# Side-chain replacements in a nanobody against a Nevskia BamE domain protein

The surface covered by this nanobody is made mostly of β-strands, with hydrophobic side chains lying among polar and charged ones. It belongs to an outer membrane protein assembly factor BamE domain-containing protein from Nevskia, and the sequence shown may be just one domain of that protein.

Target sequence: MNAFRAVTLAGVFALAACSSKVTPENYDKIGPGMSRAEVHAILGKPDDVNAEDIGGLLSLSKERWHAGKKVLTVTYGNDSVALKSFETESDTPK

Starting nanobody (VHH): QVQLQESGGGLVQPGGSLRLSCAASGSIFRNGHPGWYRQVPGKERELVATIYLDGTTLFADSARGRFTISRGNAKNTVYLQMNNLKPEDTAVYYCWSVDLVRDFAETWGQGTQVTVSS

The two are predicted to dock like this:
Amino acid sequence: MNAFRAVTLAGVFALAACSSKVTPENYDKIGPGMSRAEVHAILGKPDDVNAEDIGGLLSLSKERWHAGKKVLTVTYGNDSVALKSFETESDTPK
Amino acid sequence: QVQLQESGGGLVQPGGSLRLSCAASGSIFRNGHPGWYRQVPGKERELVATIYLDGTTLFADSARGRFTISRGNAKNTVYLQMNNLKPEDTAVYYCWSVDLVRDFAETWGQGTQVTVSS
């Protein structure tokens, strides 16, 4: 099923936000350098976790939270936020 | 098409310095953690330096204190400054990046030879 751009997601978000900490306001609180524990304090437990160790030196992980058709993603390098996004889920996820 | 292109390798005497450069196509460095691996013949590749999006750097013990990694102004180039080079630094050096957006896929350059010898 194809997802649409988030401009109209206030209605969808209201439906999800009745039961979820995954909101635009909480997304905006997450910043570069924030620890995993601090992110979890804001968003709660992630729905998905993917982690890798690279070269015995670099630890990476990606955590995802679903809010209706939107997905909030946080990517960590060595337990520190490197990237974040809050996008409508694509109709061809990989 | 070359996604990562190294330059700056060559012959240098012990104690000398070299600066390696890597140019990336597209968004490889904006969406990832770039770095440098090296490979001594007969051994596995070793990640020697990487730089985070926020500018924080990590180094293997063998490189710490002698090597510096940095990004260029346009964010599509990464440099490895190697000082006080030793014969054991002789290796093929590979530019490398890991994608942070999708699936942690790794991209590799073709490699540049660094030889530290009298």

Residues are numbered sequentially along each chain, not by an antibody numbering scheme. All structures and binding changes here are computed, reflecting how a model judges each variant's interface, and none is measured.

In the starting complex, the binder's CDR3 lies across target I54, L60, K62 and T75. CDR1 and CDR2 meet target L58, with CDR2 extending to target L57, G77, N78 and L83. Each mutant carries one replacement in the binder and is compared with the current lead, the best design up to that point.

## 1. L58K

In the L58K mutant, the binder's predicted hold on the target is stronger. Binder L58, in CDR2, rests against target L57, whereas the lysine only grazes target L57 and N78.

The neighbors also adjust. Binder T50 settles against target L58, binder T56 forms a hydrogen bond to target N78, and binder Y52 trades its bond to N78 for one to the backbone of target L57. Lysine tolerates solvent well at an interface edge, and the gain may come from this rearrangement more than from the lysine's own contacts. L58K is carried forward.

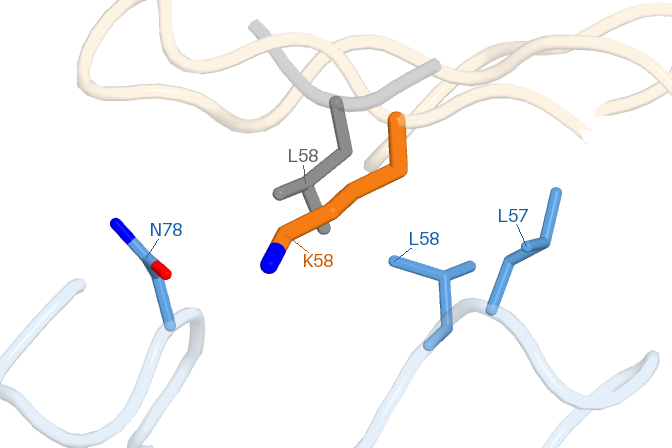
L58K beside target L57, L58 and N78, with the old side chain in gray, the new one in orange and target residues in blue. Each close-up shows one of several predicted models, with close polar atoms joined by dashes; the discussion ignores those that don't recur across predictions.

## 2. H33V

The H33V mutant is classed as strongly affinity-enhancing in the prediction. Both histidine and valine at this CDR1 position lie against target L58. Binder T50 loses its contact with that leucine, and binder Y52 loses its bond to the backbone of target L57.

The contacts alone do not account for so large a gain. A plausible reading is that a small, nonpolar side chain fits beside a leucine better than a polar ring does. H33V joins L58K in the current lead.

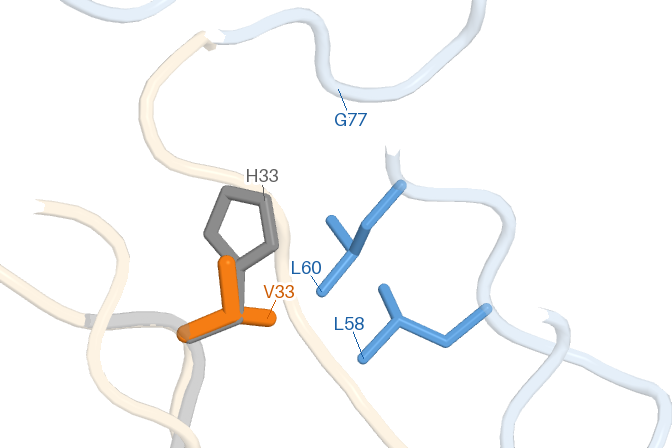
H33V with target L58, L60 and G77.

## 3. D54H

D54H lowers the predicted affinity. The CDR2 aspartate makes only glancing contact with target N78 and S80. Histidine reaches further, lying against target P32 and A82 and hydrogen-bonding to the backbone of target V81, while binder T56 loses its hold on target N78.

The ring may gain its new partners by shifting CDR2 into a less favorable position. Added contacts need not improve an interface, and D54 stays.

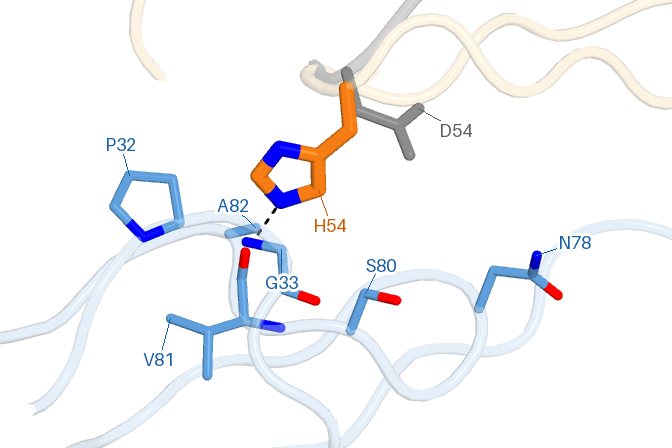
D54H among target P32, G33, N78, S80, V81 and A82.

## 4. E106K

For E106K, predicted binding to the target is steady. The CDR3 glutamate has no consistent partner, whereas lysine forms a salt bridge with target E52. Binder L47 gains contact with target I54 as binder V98 loses it. Binder Y52 bonds to the backbone of target L57, and binder T56 lets go of target N78.

Gains and losses may cancel, and an exposed salt bridge often yields little because both charges are already well hydrated. The current lead keeps E106.

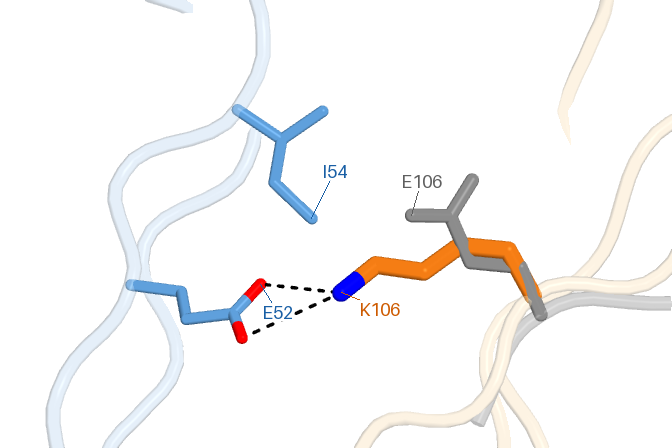
E106K near target E52 and I54.

## 5. L100Q

With L100Q, computed affinity falls sharply relative to the current lead. Binder L100, in CDR3, sits against target L60, T75 and L83, and its backbone hydrogen-bonds to target K62 and T75. Glutamine still touches L60 and T75 but loses L83 and the backbone bonds. Binder F104 also leaves target T75 and picks up target A51.

A polar amide is probably a poor occupant of this largely nonpolar site, and it appears to unsettle the surrounding loop. Leucine is retained.

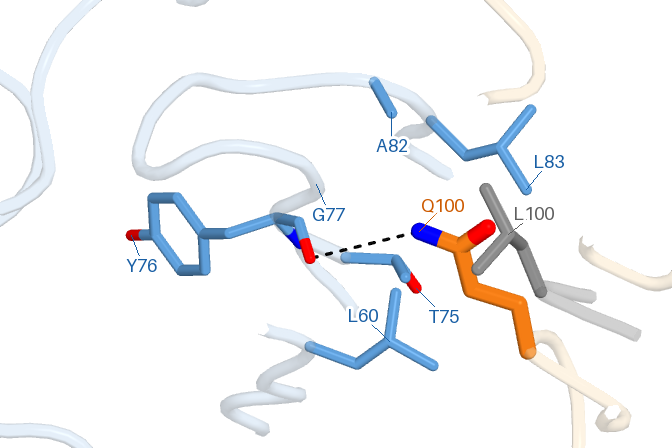
L100Q with target L60, T75, Y76, G77, A82 and L83.

## 6. L100F

Against the current lead, L100F is predicted to be a much weaker binder. Phenylalanine keeps contact with target L60 and T75 and touches target A82 in place of L83. The backbone bonds to target K62 and T75 again disappear, binder F104 again leaves T75, and binder T56 separates from target N78.

Hydrophobicity alone is evidently not enough. The rigid ring seems too bulky to fit while the CDR3 backbone stays in place, and L100 remains.

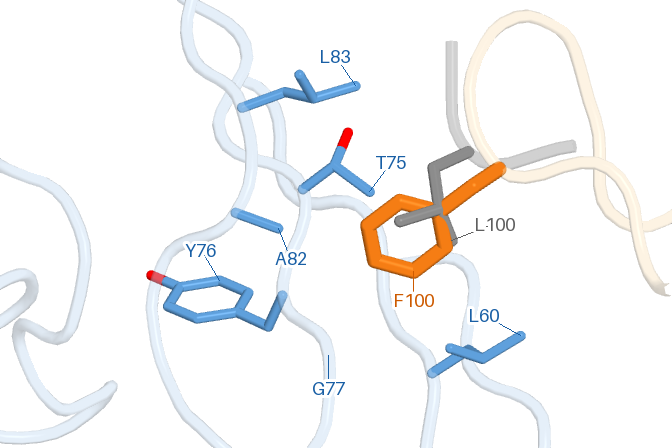
L100F with target L60, T75, Y76, G77, A82 and L83.

## 7. R102K

In the R102K mutant, the modelled grip on the target is essentially unchanged. The CDR3 arginine brushes target K62, and lysine brushes target K62 and R64. Exchanging one long, positive side chain for another at a lightly engaged position alters little, so R102 stays.

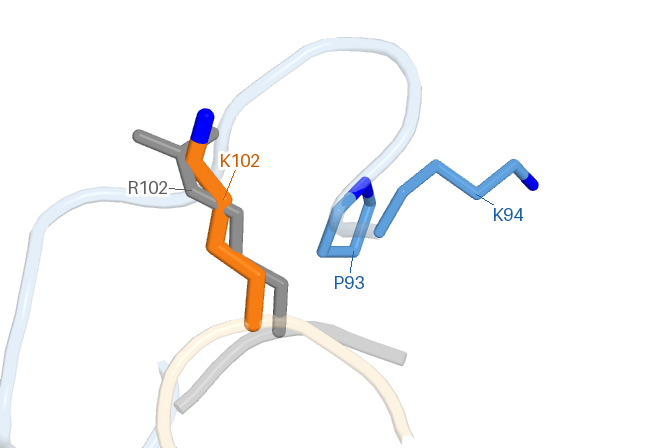
R102K near target P93 and K94.

## 8. V33Y

V33Y is classed as affinity-reducing by the model. Valine touches target L58, and tyrosine extends this contact to target L60 and G77. Binder Y52, however, gives up the hydrogen bond it makes in the current lead to the backbone of target S59, bonding to the backbone of L57 instead. Binder T56 loses target N78.

The large ring probably crowds Y52. Since histidine also fares worse than valine here, the position appears to suit a compact, nonpolar side chain. V33 is kept.

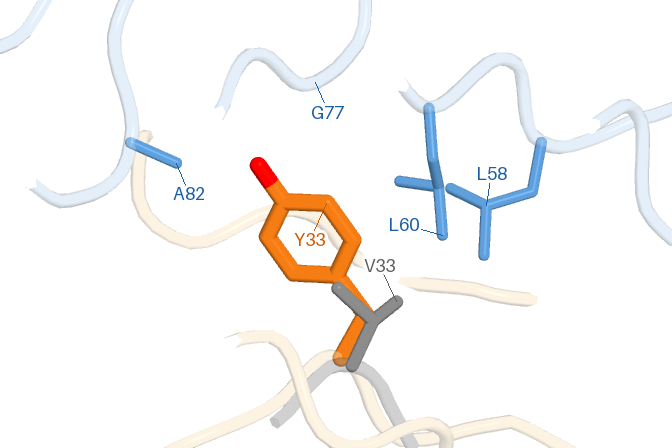
V33Y with target L58, L60, G77 and A82.

## 9. V98Y

V98Y greatly lowers the predicted affinity. The CDR3 valine lies against target I54 and L60. Tyrosine keeps these partners and adds a hydrogen bond to target E52. Binder D103 also gains a salt bridge with target K62, and binder Y52 a bond to the backbone of target L57.

The losses fall in the center of the interface: binder F104 leaves target L60, binder L100 loses its backbone bond to target T75, and binder L53 leaves target L83. The ring likely acts as a wedge, at a cost the new polar contacts cannot repay. V98 stays.

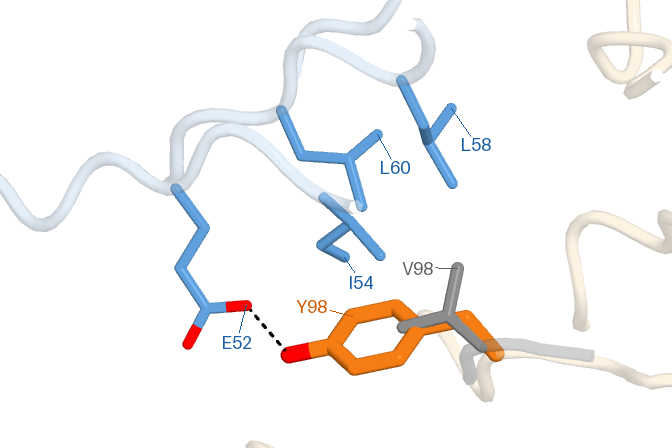
V98Y with target E52, I54, L58 and L60.

## 10. Y52H

For Y52H, computed binding is lower. The CDR2 tyrosine lies along target L58, G77 and N78 and hydrogen-bonds to the backbone of target S59. Histidine touches only target G77 and A82. Binder W96 loses target L58 and binder T56 loses target N78, although binder L47 gains target I54.

The smaller ring apparently cannot both cover the leucine and reach the backbone. The current lead keeps its tyrosine.

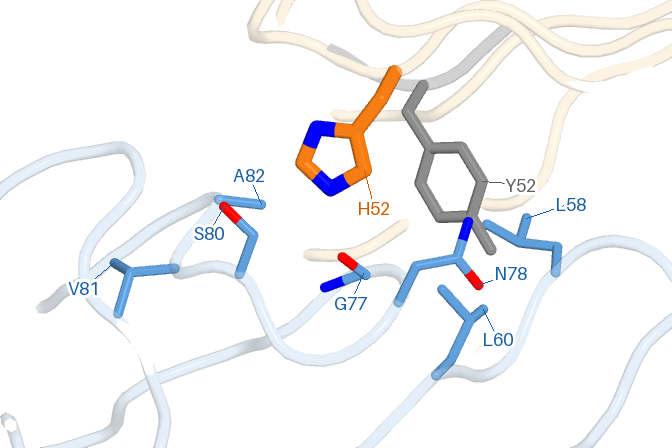
Y52H among target L58, L60, G77, N78, S80, V81 and A82.

## 11. R102Y

With R102Y, predicted affinity roughly matches that of the current lead. Tyrosine, like arginine, only skims target K62. Removing the charge and adding a ring has no clear effect, which suggests that this side chain contributes little. R102 is left in place.

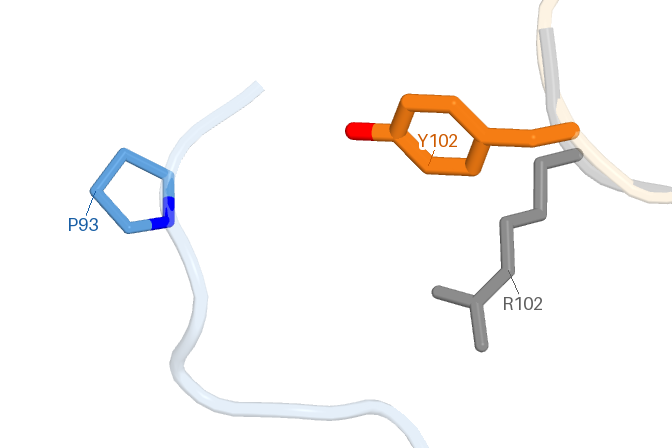
R102Y near target P93.

## 12. L100M

Compared with the current lead, L100M is expected to bind about equally well. Methionine lies against target L60 and T75 and preserves the backbone hydrogen bond to target K62, though it loses the bond to T75 and the contact with target L83.

Glutamine and phenylalanine both forfeit the K62 bond and pull binder F104 off target T75, and methionine does neither. The site therefore seems to need a nonpolar side chain near leucine's size that leaves the loop seated. With no gain from the change, L100 stays.

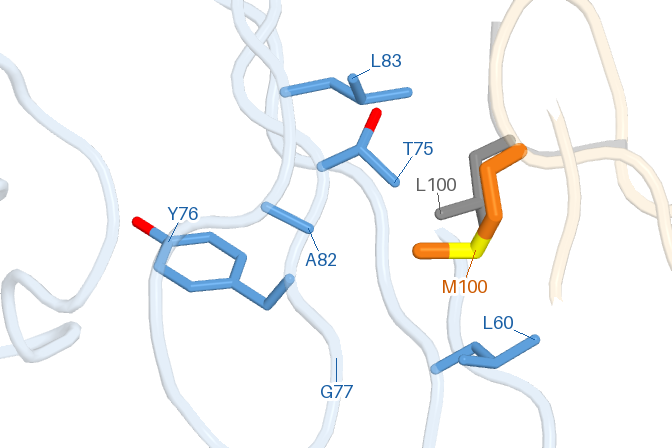
L100M with target L60, T75, Y76, G77, A82 and L83.

## 13. Y52F

In the Y52F mutant, the predicted hold on the target is weaker. Phenylalanine still covers target L58 and G77, but the hydrogen bond to the backbone of target S59 is gone, as is the contact with target N78. Binder L53 also leaves target L83, and binder T56 leaves N78.

This replacement removes only the hydroxyl group. Together with Y52H, it suggests that a hydroxyl held at tyrosine's reach helps to position CDR2. Y52 is retained.

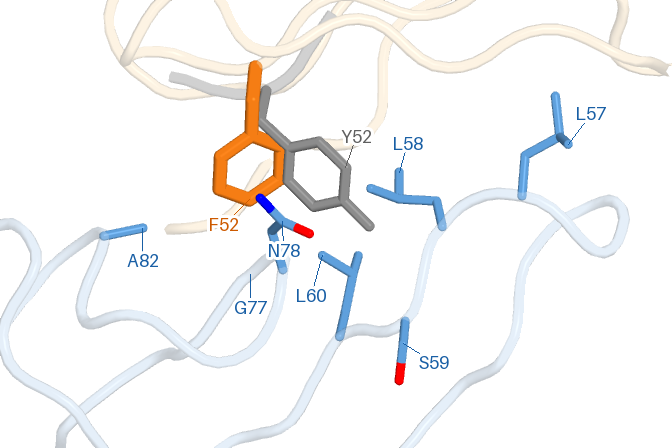
Y52F with target L57, L58, S59, L60, G77, N78 and A82.

## 14. F104W

The prediction places F104W in the affinity-reducing class. The CDR3 phenylalanine rests on target E52, L60, S61, K62 and T75. Tryptophan spreads toward target N50 and A51 and loses T75, while binder L100 loses its backbone bonds to target K62 and T75. Binder L53 moves from target L83 to A82, and binder Y52 gains a bond to the backbone of target L57.

The larger ring probably covers its extra surface at the expense of the loop's close fit. F104 stays.

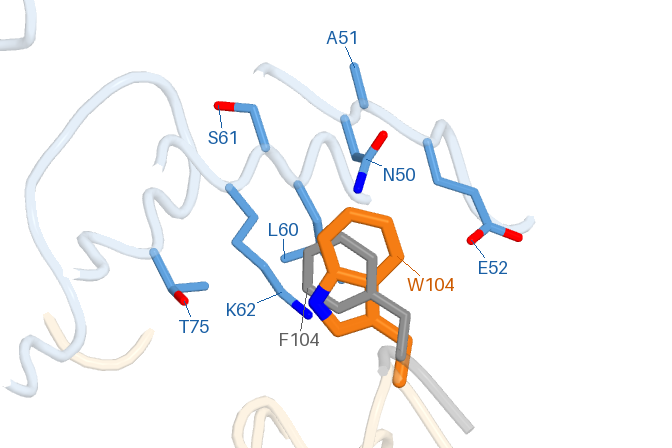
F104W over target N50, A51, E52, L60, S61, K62 and T75.

## 15. F59R

F59R leaves the predicted affinity about where it was. Both side chains at this CDR2 position make only slight contact with target L57, and binder T50 regains contact with target L58. Tolerance of so different a side chain is consistent with a peripheral position. F59 is kept.

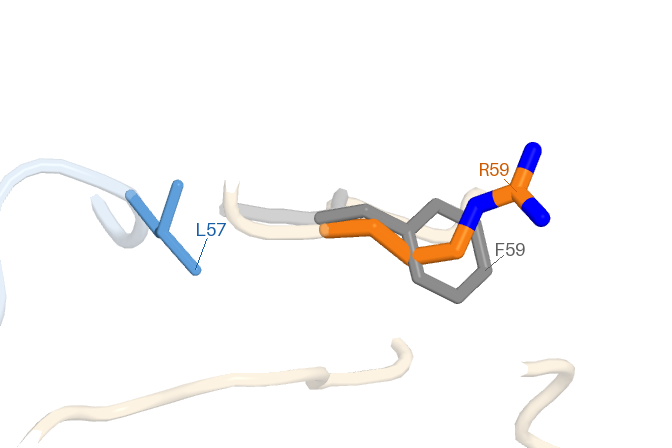
F59R beside target L57.

## 16. A105P

For A105P, predicted binding to the target is higher. Neither alanine nor proline at this CDR3 position makes lasting contact with the target, so direct contacts do not explain the gain.

Proline restricts backbone rotation, and next to binder F104 it may favor the shape that the loop adopts in the complex. A105P is carried forward with L58K and H33V.

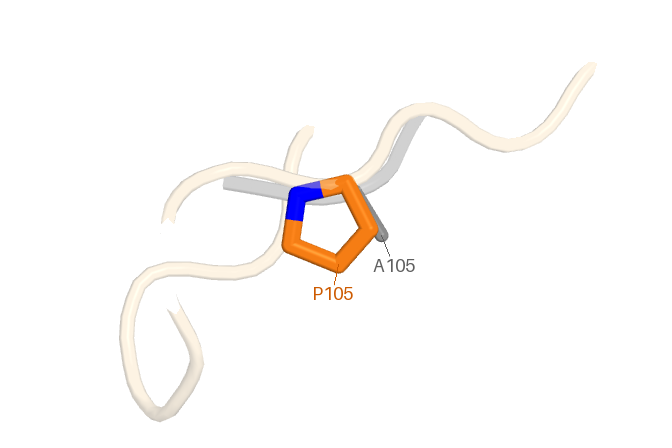
A105P, with no target residue close enough to be drawn.

## 17. F59Y

With F59Y, computed affinity is level with that of the current lead. Tyrosine grazes target L57 just as phenylalanine does, and its hydroxyl finds no partner on the target. As with arginine, the position seems indifferent to the change, and F59 remains.

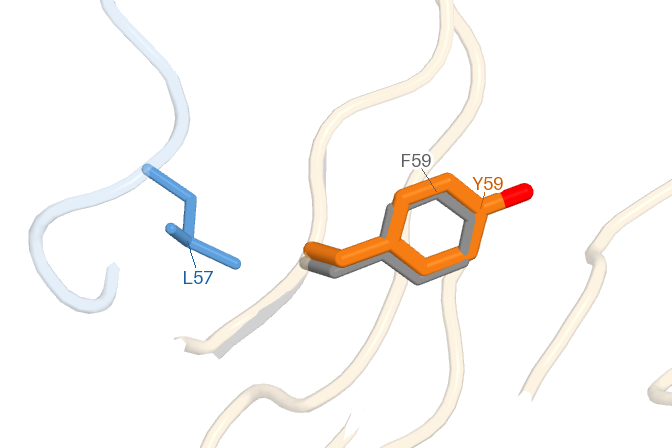
F59Y beside target L57.

## 18. R102K

Set against the current lead, which now contains P105, R102K is predicted to be an equally good binder. In this background, binder R102 hydrogen-bonds through its backbone to target K62 and lies against target K94. Lysine keeps the bond and loses the K94 contact.

A backbone bond does not require a particular side chain, which may explain the tolerance. R102 stays.

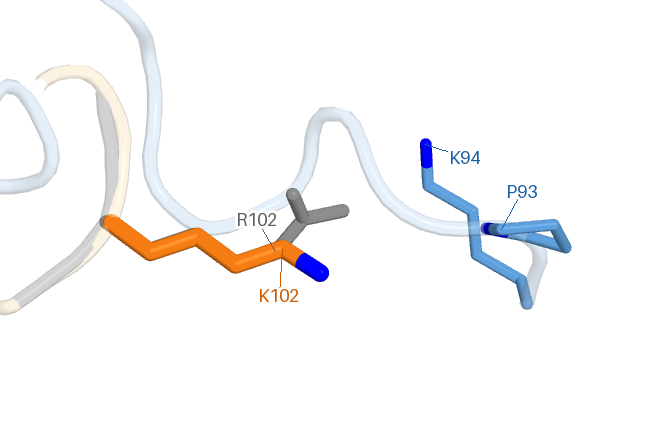
R102K near target P93 and K94.

## The resulting design

The best design combines H33V, L58K and A105P. It is predicted to bind far better than the starting nanobody, and its interface is modelled with confidence.

Final sequence: QVQLQESGGGLVQPGGSLRLSCAASGSIFRNGVPGWYRQVPGKERELVATIYLDGTTKFADSARGRFTISRGNAKNTVYLQMNNLKPEDTAVYYCWSVDLVRDFPETWGQGTQVTVSS

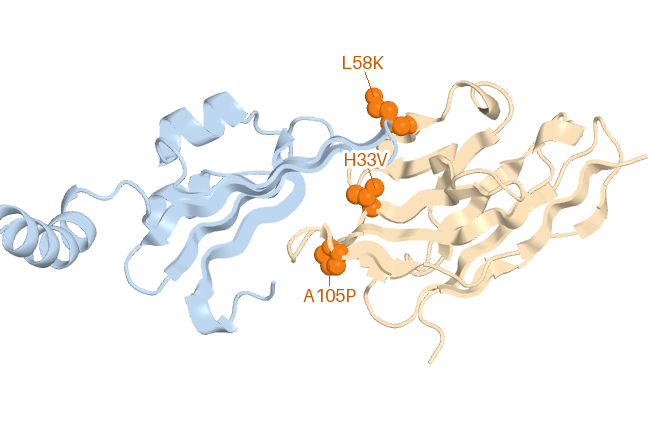
The whole final complex, with the target in pale blue, the binder in pale orange and the side chains that differ from the start as orange spheres.

## What the target asks of a binder

The predictions favor closely fitted side chains over the strand surface formed by target I54, L58, L60, T75 and L83. On the binder, this means a compact, nonpolar valine at position 33 against target L58, and valine at 98 against target I54 and L60. Position 100 suits leucine or methionine, with its backbone bonded to target K62. Position 104 suits phenylalanine, lying across target E52, L60, S61, K62 and T75.

In CDR2, the predictions favor tyrosine at 52, whose ring covers target L58 and G77 and whose hydroxyl can reach the backbone of target S59. Binder D54 and T56 supply polar partners for target N78. Lysine at 58 and proline at 105 improve predicted binding with little or no direct contact, perhaps by shaping their loops. Positions 59, 102 and 106 tolerate the replacements tried but gain nothing from them.

The changes to avoid are a polar side chain at 100, removal of the hydroxyl at 52, and larger rings at 33, 54, 98, 100 or 104. In these models, such rings reach new target residues but disturb contacts already in place, and predicted binding falls.